Designing a minibinder against a Planctomycetota NUDIX hydrolase

The target is a NUDIX hydrolase from Planctomycetota, possibly one domain of a longer protein. Enzymes of this family typically cleave nucleoside diphosphates linked to another chemical group.

Target sequence: MFVTDAAPLPYRIAVLCYLYDQDDRLLLLHRAKSPNAGLYSPIGGKLEVELGEGPHQCAVREIMEETGLEIPIDQVHLFGMVSERAYEGETHWLIFLFEVRQRIDPSRITTYEFDEGTLEWIDVDAVEQLPIPRTDREILWPNVRKHRGGFFSIHIECDTDPMSWSIHESSAD

The binder has 72 residues and begins as: GYTRKLRLAYLQFKHDLRMDKVRAKYAGAAFEKAGGTDPELLKTYQDRLQAVVDLVPNSQALRDEIAYARSQ

Computed backbone of the complex, before any changes:
């Protein structure tokens, strides 16, 4: 047996999209399916890498697919880049964080329940009390709050206990 | 090569079909939410359904790649 012949972990690319209403509530998906079943996360998903999809195009697409909102591409603001090394010991992730420049009236969303879970509007001050992934609780959500309107770049070593991270870009609005 | 181009054209067709179906779904939901009588929402819904129907015979990128592959 050759210990040095272990297969490399896959590296995947995704977006997360942060939509806020007029009462400063954040749109979250209460997930029904693995991974992270039972947890809350922002809407988003993987880039269609075989099509060469760009992160901004992916953000607009995922918002349309999961909410029915047609958001112009110039209204999505890239406010973060997150790299996760060995998330759950299984996958490297490169994640682009987008926020929508306009506030969203919740009545514009016609469908809140679908196979992936249920959409809920959550007061930003209540997010940390929800069941959210450990990475979000310890690292991402604090930085998302801190950098709204601005930008941050962070690398996370996920397969360590405790997890470690390094911020490489940080600017507040 | 053209085998890569044929696969890319198929993936693009699948993507476009999925997105047109999503647009039609939400247009239908909006029409029903407004009471099912708004003529402008009905027209939008019908147009989105027609786009889904038209996509299959109008998938020219895929047809072009198939025709090119057959000519090789």
């Amino acid at each position: 047996m050759f210990v040095t012949d272990a297969a490399p972990l896959p590296y995947r690319i995704a977006v997360l999209c942060y939509l806020y209403d007029q009462d400063d509530r954040l749109l979250l998906l209460h997930r029904a399916k693995s991974p992270n079943a039972g947890l809350y996360s922002p809407i988003g998903g993987k880039l269609e890498v075989e099509l060469g999809e760009g992160p901004h195009q992916c953000a607009v697409r995922e918002i349309m697919e999961e909410t029915g909102l047609e958001i112009p591409i110039d209204q999505v603001h890239l406010f973060g880049m997150v790299s996760e090394r060995a998330y759950e010991g299984e996958t490297h992730w490169l994640i682009f964080l987008f926020e929508v420049r306009q506030r969203i009236d919740p009545s514009r969303i016609t469908t809140y329940e679908f196979d992936e879970g249920t959409l809920e509007w959550i007061d930003v001050d209540a997010v940390e009390q929800l069941p959210i992934p450990r990475t979000d609780r310890e690292i991402l959500w604090p930085n998302v709050r801190k950098h709204r309107g601005g930008f941050f770049s962070i690398h996370i070593e996920c397969d360590t206990d405790p997890m470690s991270w390094s911020i490489h870009e940080s600017s507040a609005d | 090569g053209y085998t890569r181009k044929l696969r890319l054209a198929y993936l693009q067709f699948k993507h476009d079909l999925r997105m047109d179906k999503v647009r039609a779904k939400y247009a239908g939901a909006a029409f029903e939410k407004a009471g099912g009588t708004d003529p402008e929402l009905l027209k939008t819904y019908q147009d989105r359904l027609q786009a889904v129907v038209d996509l299959v015979p109008n998938s020219q990128a895929l047809r072009d790649e198939i025709a090119y592959a057959r000519s090789q």

The site on the target includes E50, L51, R61, M64, E65, E66 and T67 in helices, and E48, E53, G68, E70, T110, T111 and F114 in loops. The binder faces it mainly with its first helix, where all the replacements below lie. Every structure and every effect on binding is a computational judgment drawn from a model of the interface, and none is measured. Each variant is made from the best design so far, the incumbent, and compared with it.

1. What happens with L to F at position 11? Prediction: the variant ranks lower, and the starting design stays. The binder's L11 rests against the target's E50 and L51. With phenylalanine, the complex cannot be modelled reliably, so the new contacts are unknown. One plausible reading is that a broad, rigid ring fits this spot less well than leucine does.

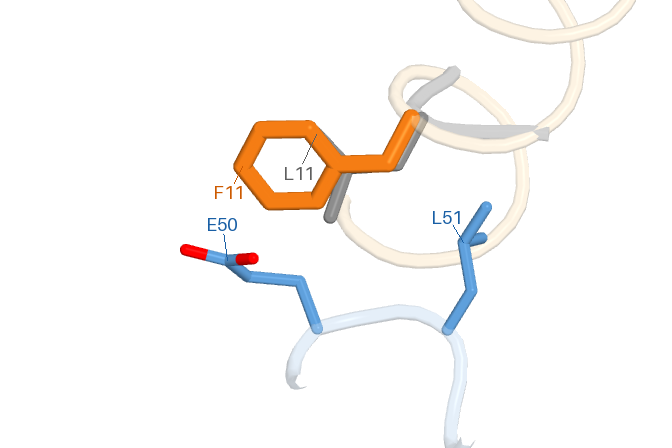
L to F at position 11 beside the target's E50 and L51, with the old side chain in gray, the new one in orange and target residues in blue. Here and below, any dashes link polar atoms that lie close in one sampled model; the text counts only contacts that most of the models share.

2. How does K to H at position 33 fare? Prediction: binding is essentially unchanged, and the replacement is not kept. The binder's K33 touches the target's T110 and hydrogen bonds to the backbone of S107. The shorter histidine keeps the T110 contact but gives up the bond, which suggests that this bond contributes little.

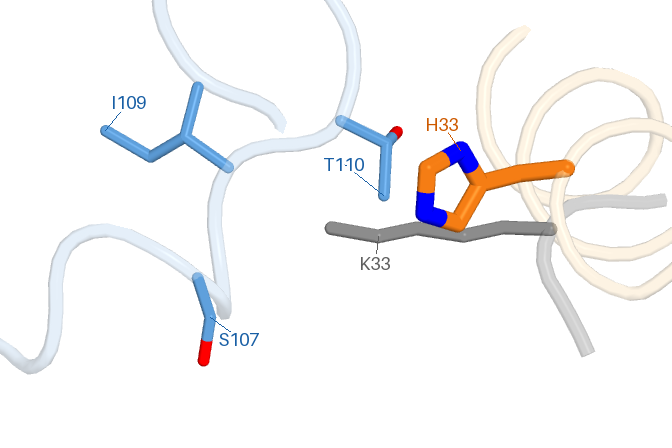
K to H at position 33, with the target's S107, I109 and T110.

3. What if L to F at position 11 is combined with Q to M at position 12? Prediction: the pair is expected to reduce affinity and is set aside. In the incumbent, both binder residues lie against the target's L51, and L11 also meets E50. The variant has no dependable placement on the target. Phenylalanine alone already ranks lower, so methionine evidently fails to rescue it, though its own effect is unknown.

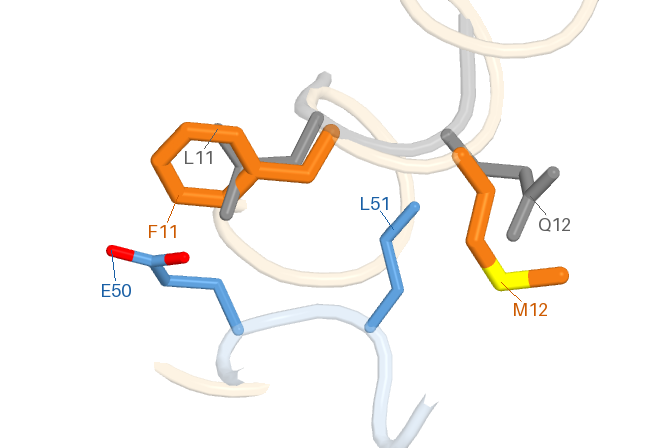
L to F at position 11 and Q to M at position 12, with the target's E50 and L51.

4. Does R to Y at position 7 make a difference? Prediction: the variant ranks about level with the incumbent, which remains. The binder's arginine only grazes the target's E50, and tyrosine does the same. Elsewhere, the binder's L8 loses contact with the target's L51. Position 7 seems too peripheral in this design for its charge to matter much.

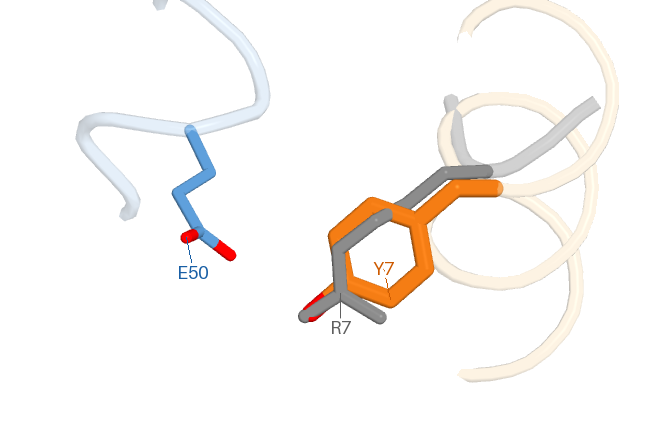
R to Y at position 7, with the target's E50.

5. What follows from R to Q at position 18 together with R to M at position 23? Prediction: the effect is strongly negative, and both are discarded. The binder's R18 forms salt bridges with the target's E48 and E65, despite lying near the positive R61, while the binder's R23 leans on the target's M64. The variant cannot be positioned with confidence. Removing positive charges opposite an acidic surface is a likely cause, but the loss cannot be assigned to either replacement alone.

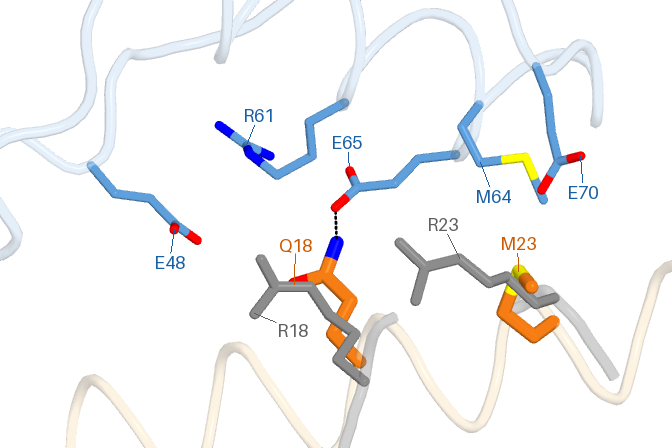
R to Q at position 18 and R to M at position 23, with the target's E48, R61, M64, E65 and E70.

6. What does H to K at position 15 do? Prediction: there is no appreciable change in binding, so histidine stays. The binder's H15 hydrogen bonds to the target's E48 and touches L51. Lysine keeps the L51 contact and forms salt bridges with E48 and E53, but brings its charge close to the target's R61. Meanwhile the binder's L8 and Q12 lose contact with L51, and its Y26 with M64. These costs may cancel the benefit of the new bridges.

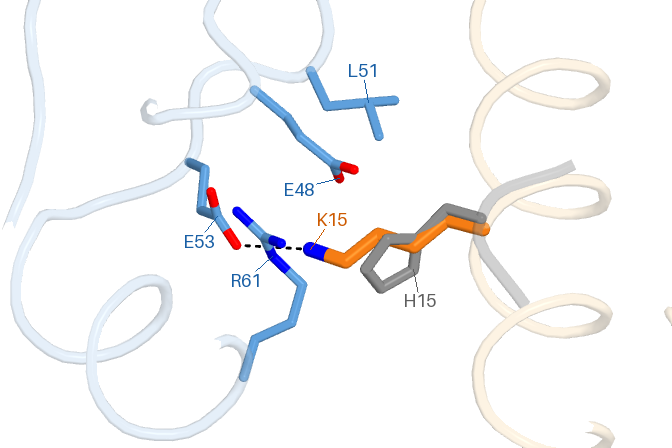
H to K at position 15, with the target's E48, L51, E53 and R61.

7. How does R to Q at position 18 fare alongside R to S at position 23? Prediction: binding is reduced, and the incumbent holds. Glutamine cannot reproduce the binder's salt bridges to the target's E48 and E65, and serine has far less reach toward M64 than arginine. Again the model offers no trustworthy arrangement. The drop is smaller than in variant 5, for reasons the contacts do not reveal. The shared loss of R18 is a natural suspect, but both variants also lack R23.

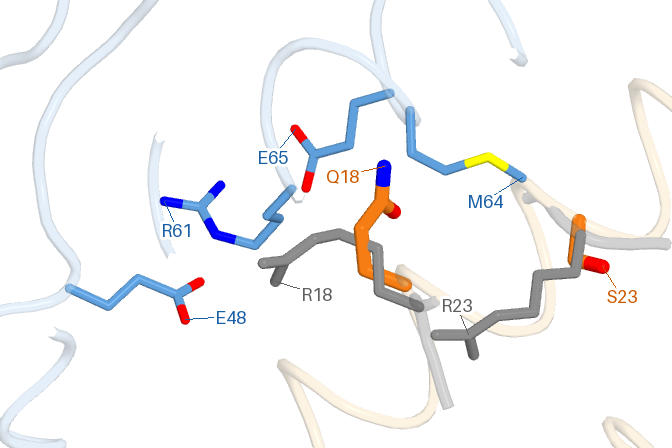
R to Q at position 18 and R to S at position 23, with the target's E48, R61, M64 and E65.

8. What comes of R to Y at position 7 with L to M at position 11? Prediction: the net effect is neutral, and neither is carried forward. The binder's M11 meets the target's E50 and L51 just as leucine does, while Y7 makes no lasting contact. The binder's L8 and Q12 slip off the target's L51, and its K33 loses the bond to the S107 backbone. Flexible methionine appears able to stand in for leucine, at least in this pairing.

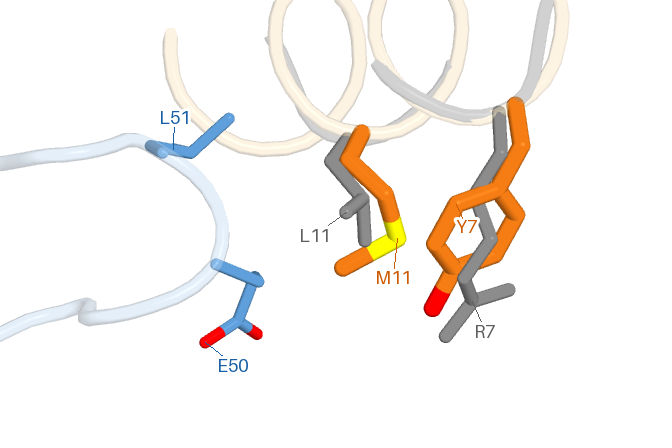
L to M at position 11 and R to Y at position 7, with the target's E50 and L51.

9. What about L to R at position 11? Prediction: affinity is expected to stay much the same, and leucine is retained. Arginine lies against the target's E50 and L51, presumably using the hydrocarbon part of its side chain, and forms no salt bridge. Taken with methionine and phenylalanine, this suggests that position 11 accepts a pliable chain, charged or not, more readily than an aromatic ring.

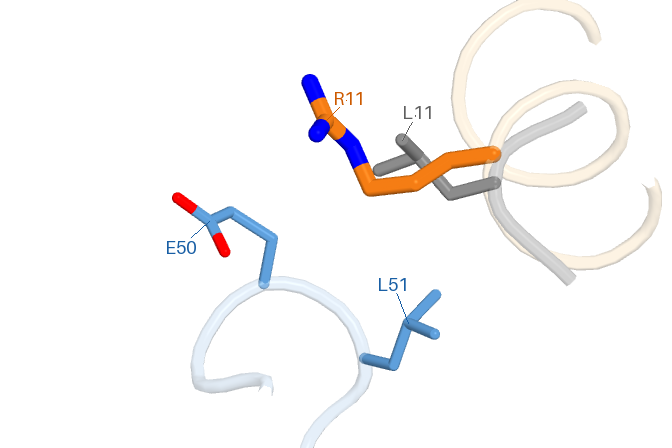
L to R at position 11, with the target's E50 and L51.

10. What is the result of Y to Q at position 26 plus K to R at position 33? Prediction: the variant ranks far lower and is dropped. The binder's Y26 spreads across the target's M64, E65, T67 and G68 and hydrogen bonds to the E65 backbone, while its K33 reaches S107 and T110. The variant's contacts are too uncertain to describe. Losing the broad ring is the likelier cause, since position 33 tolerates histidine, but neither replacement is tested separately.

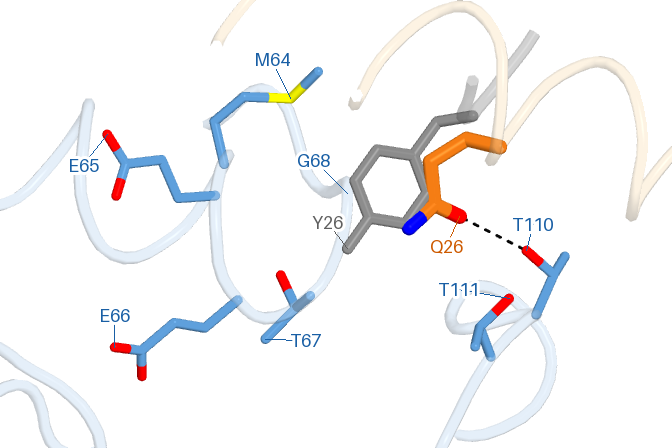
Y to Q at position 26, with the target's M64, E65, E66, T67, G68, T110 and T111.

11. Where does V to K at position 22 lead? Prediction: the effect is positive, and this variant becomes the incumbent. The binder's valine touches only the target's M64. Lysine keeps that contact, extends to E65 and hydrogen bonds to its backbone. The binder's R23 also gains a salt bridge with the target's E70. In exchange, the binder's Q12 loses its packing against L51, and its H15 and K33 lose their hydrogen bonds. Lysine probably suits the spot because its long stem can cover methionine while its amine reaches a backbone oxygen.

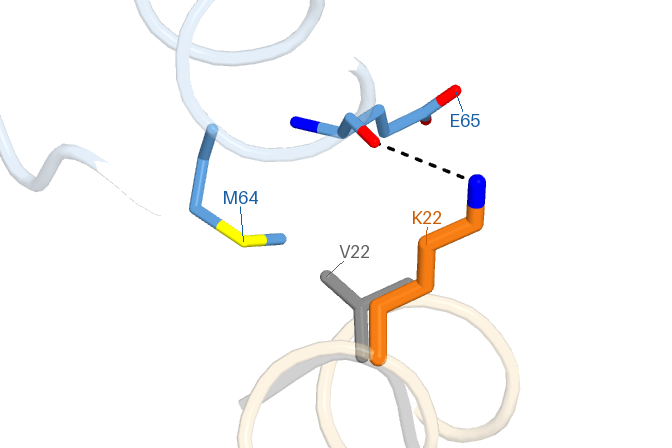
V to K at position 22, with the target's M64 and E65.

12. With K22 in place, what does H to R at position 15 do? Prediction: it is expected to enhance affinity, and it joins K22 in the new incumbent. The binder's histidine now touches only the target's L51. Arginine keeps that contact, bridges to E48 and E53, and lies along E53 and R61, despite sharing the latter's charge. Lysine makes the same bridges in variant 6 without a gain, so charge alone seems insufficient. The extra packing of arginine's flat guanidinium group may matter, although the two variants also differ at position 22.

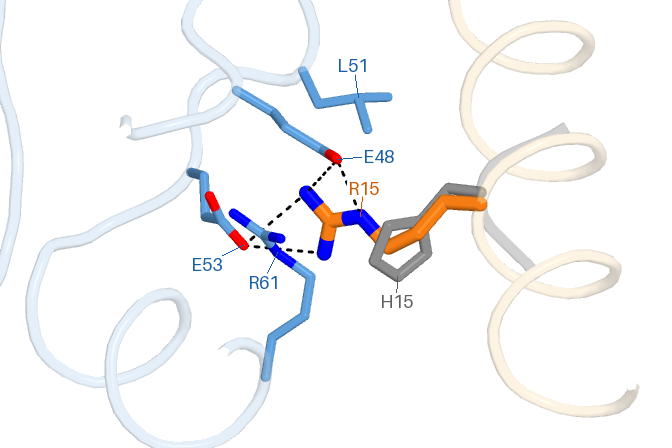
H to R at position 15, with the target's E48, L51, E53 and R61.

13. How does Y to F at position 26 compare? Prediction: binding is about the same, and tyrosine stays. In the incumbent, the binder's Y26 contacts the target's M64, T67, G68, T111 and F114 and hydrogen bonds to the E65 backbone. Phenylalanine loses that bond and the M64 contact, but sits against E65 and keeps the rest. The ring therefore seems to matter more than the hydroxyl, which fits the poor ranking of the glutamine-containing variant 10.

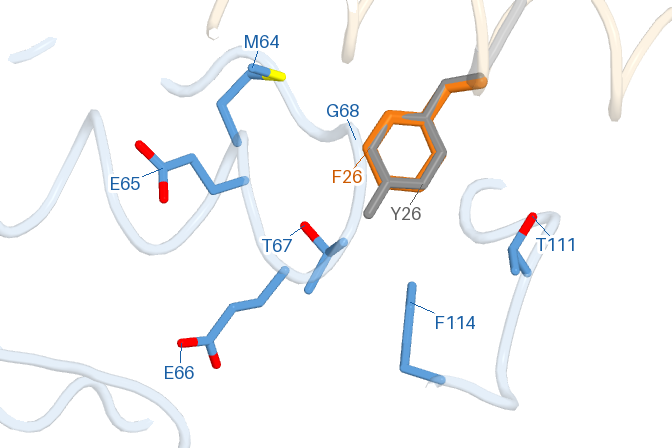
Y to F at position 26, with the target's M64, E65, E66, T67, G68, T111 and F114.

14. What happens with L to K at position 6 and K to N at position 33? Prediction: the pair is expected to help, and both pass into the new incumbent. Binder position 6 has no persistent target contact before or after. At position 33, lysine merely touches the target's T110, whereas asparagine's short amide hydrogen bonds to its backbone. That bond is a plausible source of the gain, but an indirect effect of K6 on the binder's helix or overall charge is also possible.

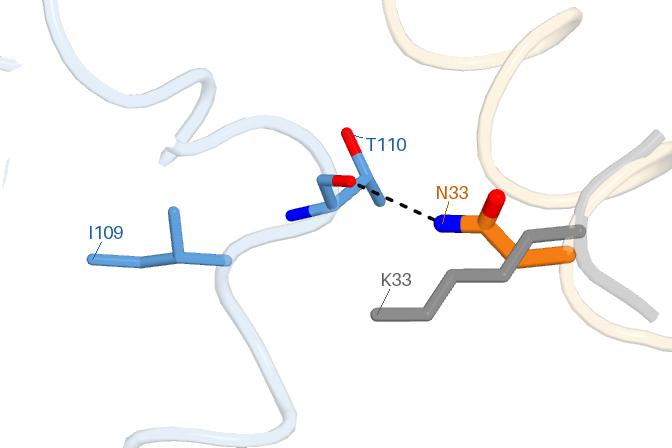
K to N at position 33, with the target's I109 and T110.

15. Does Q to K at position 12 change anything? Prediction: the variant ranks about equal and is not adopted. Glutamine and lysine both only brush the target's L51, and the added charge finds no acidic partner. The binder's R15 is no longer close to the target's R61, with no evident benefit.

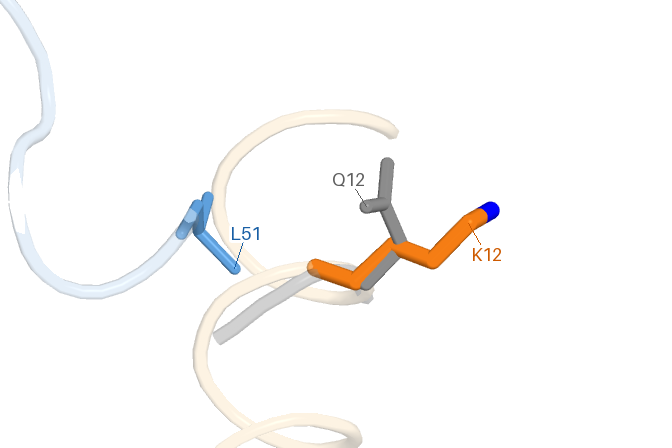
Q to K at position 12, with the target's L51.

The best design overall is variant 14, which carries L to K at position 6, H to R at position 15, V to K at position 22 and K to N at position 33. It ranks far higher than the starting design, and its interface is predicted with confidence.

Final sequence: GYTRKKRLAYLQFKRDLRMDKKRAKYAGAAFENAGGTDPELLKTYQDRLQAVVDLVPNSQALRDEIAYARSQ

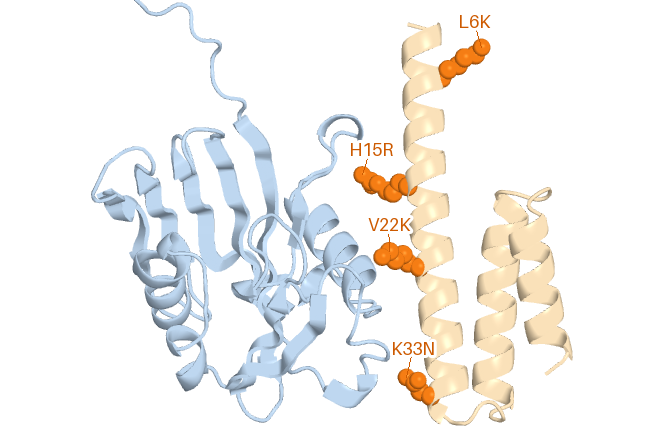
The whole final complex, with the target in pale blue, the binder in pale orange and the side chains that differ from the start as orange spheres.

For this target, the predictions favor a helix that presents long, positive side chains to the glutamates and close packing to L51 and M64. Arginines at binder positions 15 and 18 engage the target's E48, E53 and E65, and the nearby R61 appears tolerable. The binder's M19, never varied, lies against the target's R61, M64 and E65. Lysine at position 22 covers M64 and bonds to the E65 backbone, while arginine at position 23 links M64 and E70. Position 26 is best kept aromatic, as tyrosine or phenylalanine, facing the target's T67, G68, T111 and F114. Position 11 accepts leucine, methionine or arginine against E50 and L51. Asparagine at position 33 reaches the T110 backbone, though its benefit is seen only together with K6. Positions 7 and 12 look more forgiving, even though the binder's R7 forms a salt bridge with the target's E50 in the final model.

The predictions argue against phenylalanine at position 11, against removing the arginines at 18 and 23 together, and against pairing glutamine at 26 with arginine at 33. Simply adding positive charge is not expected to be enough: the favored side chains also fit against the target's surface or reach its backbone.